# Mutational analysis of a nanobody designed against an archaeal lipoate–protein ligase

The starting design was a 122-residue nanobody (VHH) directed at an archaeal lipoate–protein ligase, or possibly a single domain of it. All structures and binding outcomes were computational predictions, and none was measured.

Target sequence: MVNTKVELHNGSIISVQFTGDFFLHPEELIETIESSLIGKRLGDDDLAQTIDHVLQGHNAQLIGASAQDFARVIMEASQ

Starting binder sequence: QVQLVESGGGLVQAGGSLRLSCAASGLSIRDYYMGWFRQAPGKEREFVAAILRSGSTYYADSVKGRFTISRDNSKNTQYLQMNSLKPEDTAVYYCAAQSYGILRGRRYESYWGQGTQVTVSS

The two are predicted to dock like this:
Amino acid sequence: MVNTKVELHNGSIISVQFTGDFFLHPEELIETIESSLIGKRLGDDDLAQTIDHVLQGHNAQLIGASAQDFARVIMEASQ
Amino acid sequence: QVQLVESGGGLVQAGGSLRLSCAASGLSIRDYYMGWFRQAPGKEREFVAAILRSGSTYYADSVKGRFTISRDNSKNTQYLQMNSLKPEDTAVYYCAAQSYGILRGRRYESYWGQGTQVTVSS
């Protein structure tokens, strides 16, 4: 289960924090993922691709959740 | 202080079994995501198995069907049962604990053991 607290301004992410039941290595990448989403626009930007790019670019291992799960919870939290 | 101490490693012939233990102190494993990683000489540390707080388990493809992760919250210990061992399983095995819920006023927590050597001879 992934949870998020997201703040938006005119449909753009100004802050996001992920919590929940998942394993990430290197673990500090959670902050890099959150930073990569700042400035992205809901509906216009591919949030899952943004997250996946960070994971692949750092050869990261994410267990128990997917980039799609992270993107989905942002979209759900915006409703 | 948080400590994770692995034990149960050693030398075993191919096809054999070992059970690794990871005893924790300074934290309650029930509140953490627990896992095992391994590192062979000259290679990057790779994921082996994880057990989440929900009880869901995950395995690397190379160990599925042969390895079983479990936890005993009353003993504050997690285990990795390794069956049908292969020479390719030779590595130092590390216990890991993570939390992405704020438990100690931190954004996240991550702890690693010192590792236990597993050597599988042909």
């Amino acid at each position: 289960m992934v949870n998020t607290k997201v703040e938006l301004h005119n449909g753009s992410i100004i802050s996001v924090q992920f919590t929940g039941d998942f394993f990430l290595h290197p673990e500090e990448l959670i902050e890099t993922i959150e930073s990569s989403l700042i400035g992205k626009r809901l509906g216009d930007d591919d949030l899952a691709q943004t997250i996946d790019h960070v994971l692949q670019g750092h050869n990261a291992q994410l267990i128990g959740a997917s980039a799609q799960d992270f993107a989905r919870v942002i979209m759900e939290a915006s409703q | 202080q948080v400590q994770l101490v692995e034990s149960g490693g050693g030398l075993v012939q191919a096809g054999g079994s070992l059970r690794l233990s990871c005893a924790a102190s300074g934290l309650s494993i029930r509140d953490y995501y627990m896992g095992w990683f391994r590192q062979a000489p000259g290679k990057e540390r790779e994921f082996v198995a994880a057990i989440l707080r929900s009880g869901s388990t995950y395995y690397a493809d190379s160990v599925k069907g042969r390895f079983t992760i479990s936890r005993d919250n009353s003993k504050n210990t997690q285990y990795l049962q390794m069956n049908s061992l292969k020479p390719e399983d030779t590595a130092v095995y590390y216990c890991a604990a993570q939390s992405y819920g704020i438990l100690r006023g931190r954004r996240y927590e991550s702890y690693w053991g010192q590792g236990t050597q597993v050597t599988v001879s042909s």

Residues were numbered sequentially along each chain, without an antibody numbering scheme. The binder lay across the target's Gly20–His25 segment and the adjoining helix. Tyr33 in CDR1 covered target Gly20 through Phe23, while CDR2 reached Asp21, Ile63 and Gly64. In CDR3, Gln98 rested on target Phe23, and Tyr100, Arg107, Tyr108 and Ser110 met the helix between Glu27 and Glu34. Framework residues Phe37, Phe47 and Trp112 added packing against the target.

## 1. Candidate R53K

The complex formed with R53K was predicted to be about as tight as that of the starting design, which remained the running best. This CDR2 position hydrogen-bonded to target Asp21 through its main chain, a bond that lysine preserved along with the positive charge. Added packing on Asp21 brought no evident benefit.

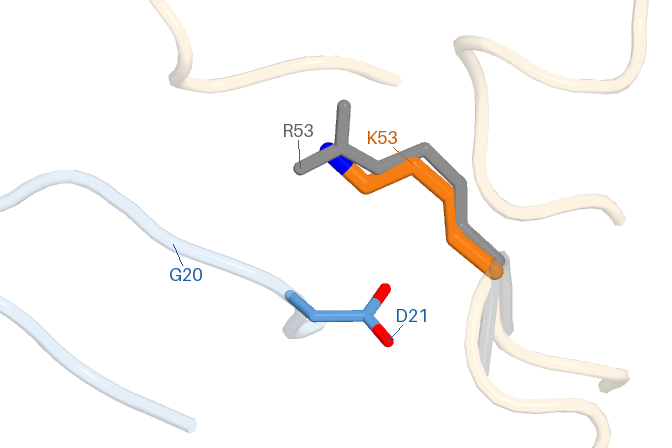
R53K beside target Gly20 and Asp21, with the old side chain in gray, the new one in orange and target residues in blue. The close-ups each come from a single predicted structure, whose polar contacts are dashed; the text follows the consensus of the predictions, so the two can differ.

## 2. Candidate S99N, Y100I, I102E

Predicted engagement of the target intensified greatly with S99N, Y100I and I102E, and this candidate became the running best. Within CDR3, Ile100 kept the tyrosine's packing on target Phe22 and Ile30 but gave up its hydrogen bonds to the Leu24 and Glu27 backbone. Glu102 hydrogen-bonded to the backbone of target Gly20, where isoleucine had made no stable contact, and position 99 stayed out of the interface. A compact hydrophobic side chain may have let the loop settle better, although no mutation could be credited alone.

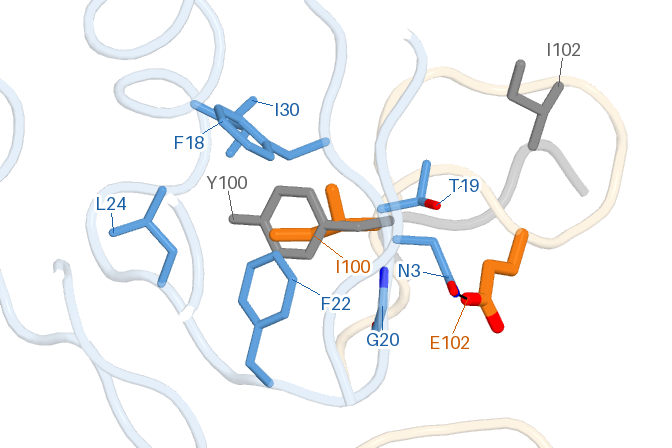
Y100I and I102E among target residues including Gly20, Phe22 and Ile30.

## 3. Candidate R53H, Q98V, G101Y

For R53H, Q98V and G101Y, the prediction was much looser binding. In the running best, Arg53 now formed a salt bridge with target Asp21 and bonded to the Gly20 backbone, whereas histidine kept only the main-chain bond to Asp21. Val98 still packed on target Phe23 but lacked the amide that had bonded to the Leu24 backbone. These polar losses probably outweighed the packing of Tyr101 on target Thr19.

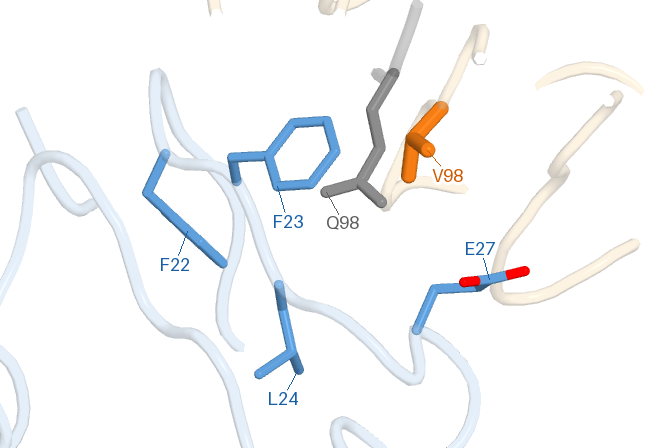
Q98V with target Phe22, Phe23, Leu24 and Glu27.

## 4. Candidate R30S

Computational evaluation of R30S suggested essentially unchanged binding, and the mutation was not retained. Neither arginine nor serine at this CDR1 position made lasting contact with the target, which plausibly explained the indifference to size and charge.

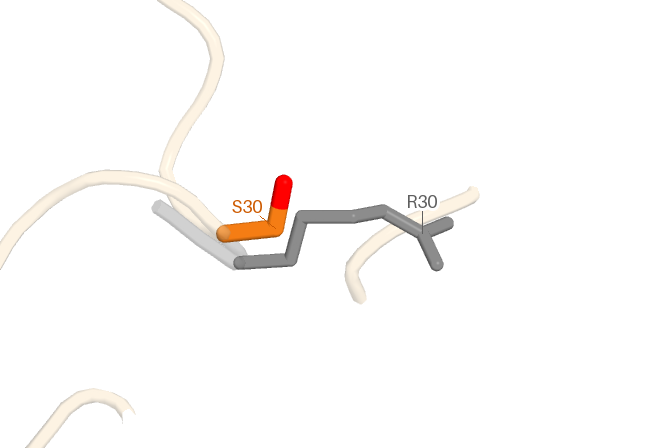
R30S, with no target residue near enough to be drawn.

## 5. Candidate Y58A, I100T, G101I

Modeling suggested that Y58A, I100T and G101I greatly loosened binding relative to the running best. No reliable placement of the binder emerged, so only the former contacts offered clues. Alanine removed the ring that had lain on target Ile63 and Gly64, threonine put a hydroxyl where Ile100 had met Phe22 and Ile30, and isoleucine replaced a flexible glycine near Thr19. Any of these could have contributed.

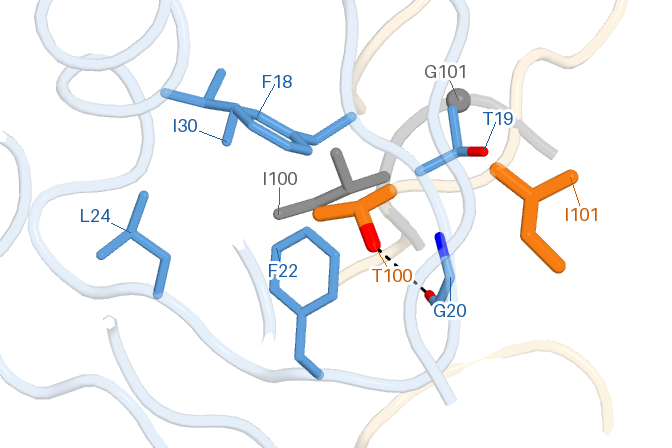
I100T and G101I near target Thr19, Phe22 and Ile30.

## 6. Candidate L52Y, S54D, Q98E

With L52Y, S54D and Q98E, the binder was expected to bind far less tightly. Tyr52 extended the leucine's contact with target Asp21 to Met1 and Gly64, but Asp54 lost the serine's main-chain bond to Asp21. Glu98 retained the glutamine's contacts and bonded to target His25, yet brought its charge close to Glu27. Repulsion from this acidic surface was a plausible cause.

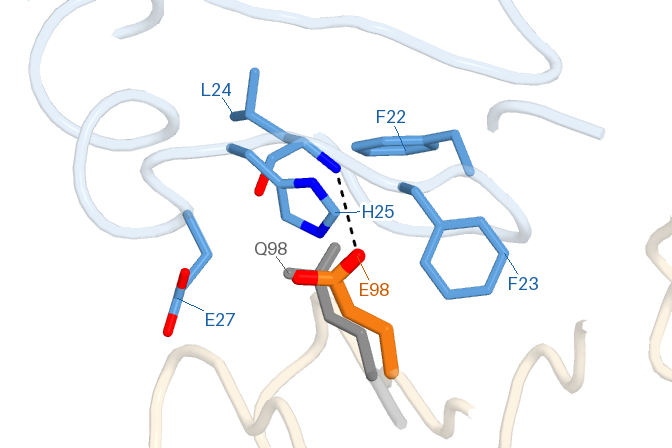
Q98E near target Phe23, Leu24, His25 and Glu27.

## 7. Candidate Y33I

The complex bearing Y33I was predicted to be tighter, and it became the running best. In CDR1, Tyr33 had packed on target Phe22, Phe23 and Ile63. Isoleucine kept both phenylalanines and exchanged Ile63 for Asp21, while binder Phe37 regained contact with target His25. Because the mutation stood alone, the gain belonged to it, perhaps reflecting an easier fit for a smaller aliphatic side chain.

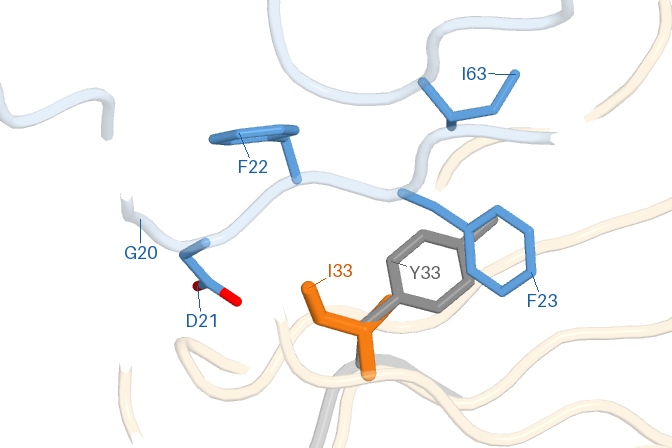
Y33I with target Asp21, Phe22, Phe23 and Ile63.

## 8. Candidate I33Y, E102Y, R107Q

Modeled engagement waned sharply with I33Y, E102Y and R107Q, and no dependable binding arrangement was found. Besides undoing the preceding gain, the candidate replaced Glu102, which had bonded to target Thr19 and Gly20. It also removed Arg107, which had bonded to the target's Phe18 backbone, packed on Ile30 and paired with Glu34. Neutral glutamine could not supply that salt bridge, though its share of the loss was unresolved.

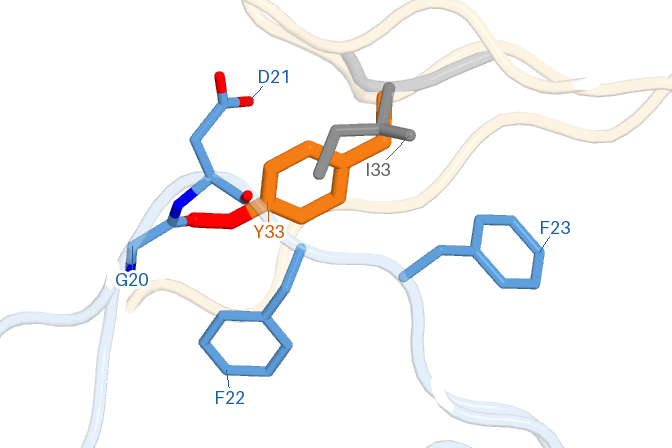
I33Y beside target Gly20, Asp21, Phe22 and Phe23.

## 9. Candidate I100F, E102Y, Y108R

The prediction for I100F, E102Y and Y108R was looser binding. Phe100 packed more widely than isoleucine but lost the main-chain bond to target Gly20, and Tyr102 abandoned the glutamate's contacts. Arg108 gave up the tyrosine's packing on target Glu27, Glu28 and Glu31 and took over the hold of Arg107 on Phe18, Ile30 and Glu34. The extra arginine thus appeared to displace its neighbor without adding an anchor.

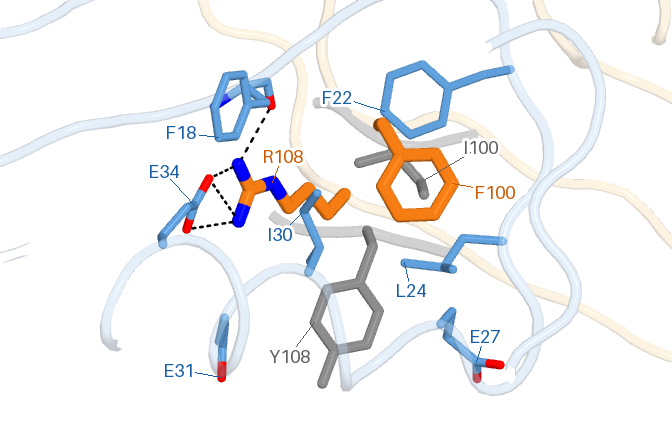
I100F and Y108R with target residues including Phe18, Phe22, Ile30 and Glu34.

## 10. Candidate S54H, Y58V, G101Y

Evaluation of S54H, Y58V and G101Y pointed to poorer predicted binding. His54 preserved the serine's hydrogen bonds to target Asp21, and Tyr101, like glycine, only grazed Thr19. Val58 reached target Ile63 but no longer covered Gly64, and binder Tyr108 lost contact with Ile30. Reduced packing may have been responsible, since a flat ring can lie closely over an exposed glycine.

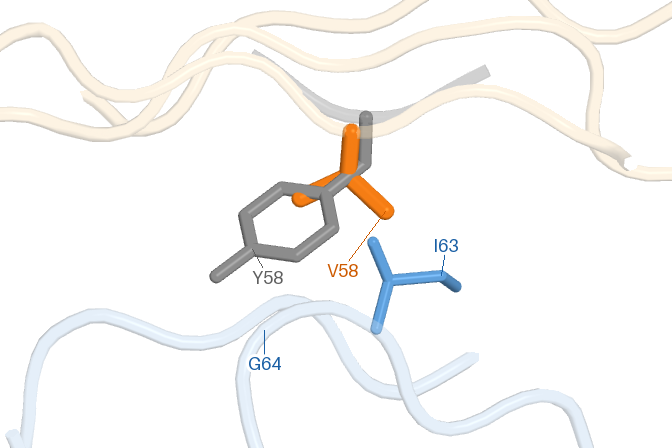
Y58V opposite target Ile63 and Gly64.

## 11. Candidate R53G, G101Y, S110I

The modeled complex indicated that R53G, G101Y and S110I loosened binding considerably. Gly53 kept only the main-chain bond to target Asp21, forfeiting the salt bridge. In CDR3, Ile110 packed on target Phe23, His25 and Glu27 but could not reproduce the serine's hydrogen bond to Glu27. Tyr101 reached target Thr19, Gly20 and Phe22, while Ile100 left Phe22. The added packing apparently failed to compensate for the lost polar pairings.

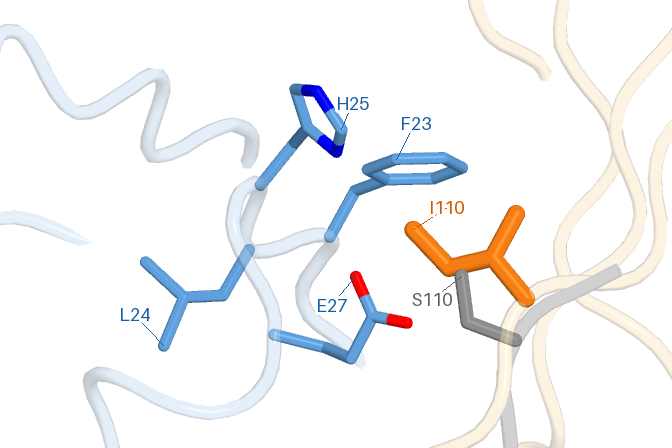
S110I with target Phe23, Leu24, His25 and Glu27.

## 12. Candidate S28T, I33A, E109S

With S28T, I33A and E109S, the binder was expected to bind more tightly, and all were carried into the running best. Ala33 only brushed the target residues that isoleucine had packed against, but binder Leu52 now reached Phe22 and Gln98 reached Glu27. Positions 28 and 109 made no stable contact before or after. Alanine may have made room for its neighbors, and removing Glu109 may have eased repulsion from the acidic target, but these effects were not separated.

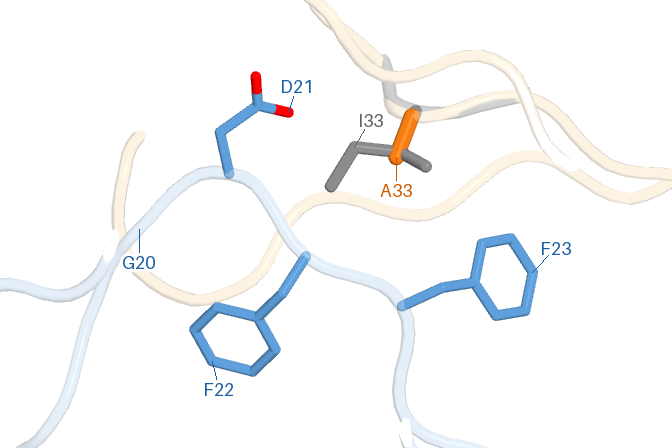
I33A facing target Gly20, Asp21, Phe22 and Phe23.

## 13. Candidate G35E, L52V, Y58W

The complex formed with G35E, L52V and Y58W was predicted to be much looser. Where glycine had scarcely met target Phe23, Glu35 packed on it and bonded to His25. However, binder Phe37 lost Phe23 and Ser110 lost its bond to Glu27, suggesting crowding. The shorter Val52 no longer reached target Phe22, while Trp58 kept the tyrosine's partners.

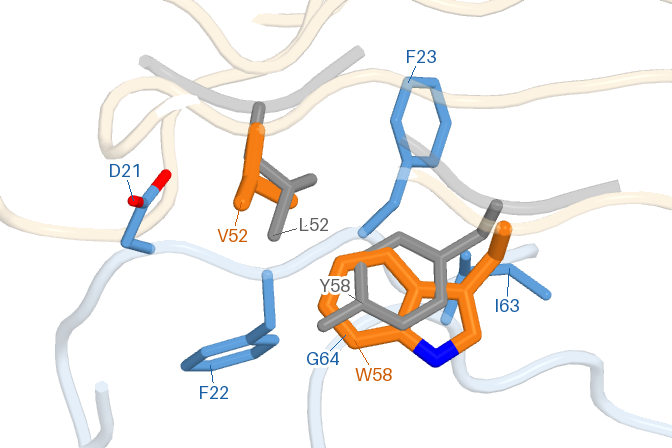
L52V and Y58W near target Asp21, Phe22, Ile63 and Gly64.

## 14. Candidate A33P, S54R, G101Y

Predicted engagement weakened with A33P, S54R and G101Y. Pro33 packed more fully than alanine on target Phe22, Arg54 kept the main-chain bond to Asp21, and Tyr101 remained peripheral. Binder Glu102 gained a salt bridge with target Lys5, but both it and Ile100 lost contacts with Gly20. That shift in CDR3 may have mattered, although the contacts did not single out a mutation.

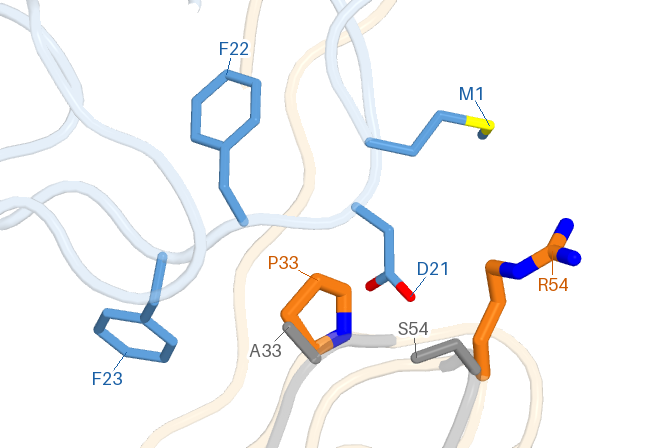
A33P and S54R with target Met1, Asp21, Phe22 and Phe23.

## 15. Candidate Q98W, E102N, R107N

For Q98W, E102N and R107N, much looser binding was predicted. Trp98 added packing on target Phe22 but lost the hydrogen bond to Leu24, and Asn102 withdrew from Gly20. Asn107 retained none of the arginine's contacts. Binder Arg106 paired with target Glu34 instead, suggesting that this salt bridge could not by itself offset the losses.

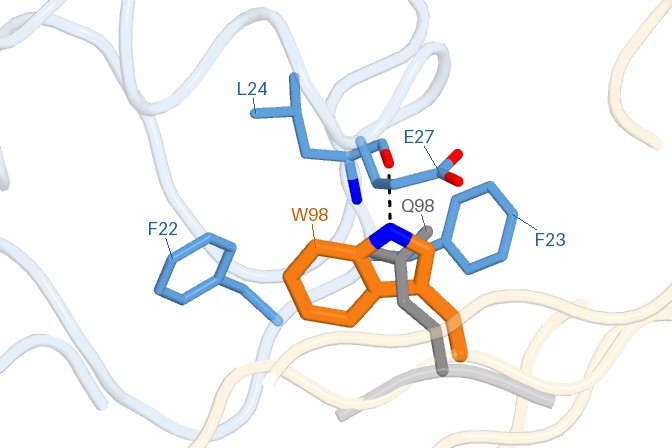
Q98W against target Phe22, Phe23, Leu24 and Glu27.

## 16. Candidate E102P

Evaluation of E102P suggested about the same predicted binding, so glutamate was kept. Proline lost the hydrogen bond and packing at target Gly20 and only skimmed Thr19. The contacts of Glu102 therefore seemed dispensable, unless proline compensated by stiffening the loop.

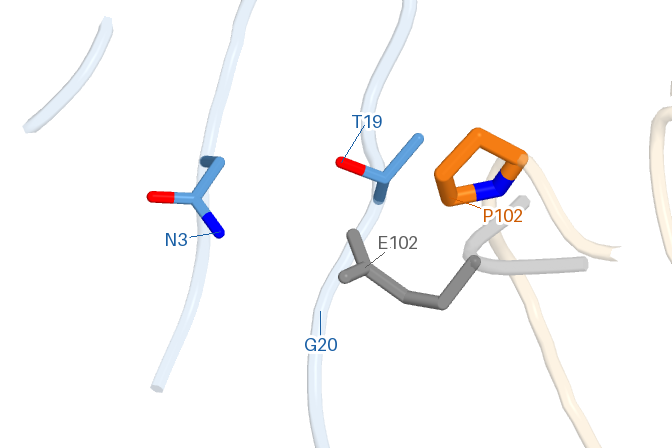
E102P near target Asn3, Thr19 and Gly20.

## The final design and the target's preferences

Candidate 12 was the best overall, with a confidently modeled interface and far better predicted binding than the start. It carried S28T, Y33A, S99N, Y100I, I102E and E109S.

Final binder sequence: QVQLVESGGGLVQAGGSLRLSCAASGLTIRDYAMGWFRQAPGKEREFVAAILRSGSTYYADSVKGRFTISRDNSKNTQYLQMNSLKPEDTAVYYCAAQNIGELRGRRYSSYWGQGTQVTVSS

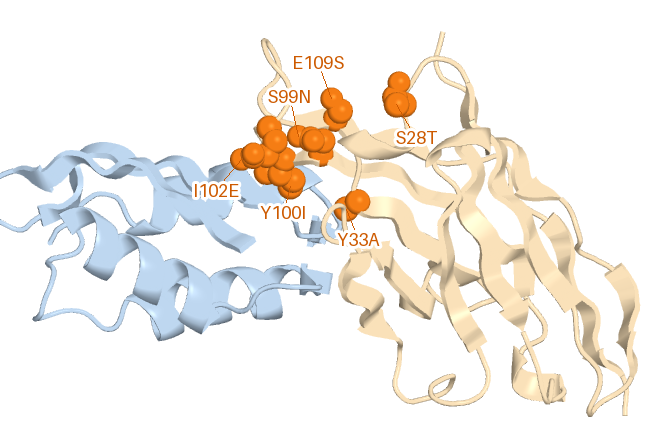
The final complex, with the target in pale blue, the binder in pale orange and side chains differing from the start as orange spheres.

The predictions favored closely fitting hydrophobic cover for target Phe22, Phe23 and Ile30, supplied by binder Phe37, Leu52, Ala96 and Ile100. They favored isoleucine or alanine over tyrosine at binder position 33, and aromatic rings at 58 and 108 to cover target Ile63–Gly64 and the helix, respectively. Around this core, the preferred designs paired Arg53 with target Asp21, Arg107 with Glu34 and the Phe18 backbone, the Gln98 amide with the Leu24 backbone, and the Ser110 hydroxyl with Glu27. Binder positions 30 and 102 tolerated the single substitutions tested.

The predictions disfavored candidates that placed acids near target Asp21 or Glu27, replaced binder Gly35 or Gly101 with larger residues, or traded polar pairings for broader packing. Most of these preferences rested on combined mutations and were less certain than the predicted benefit of Y33I.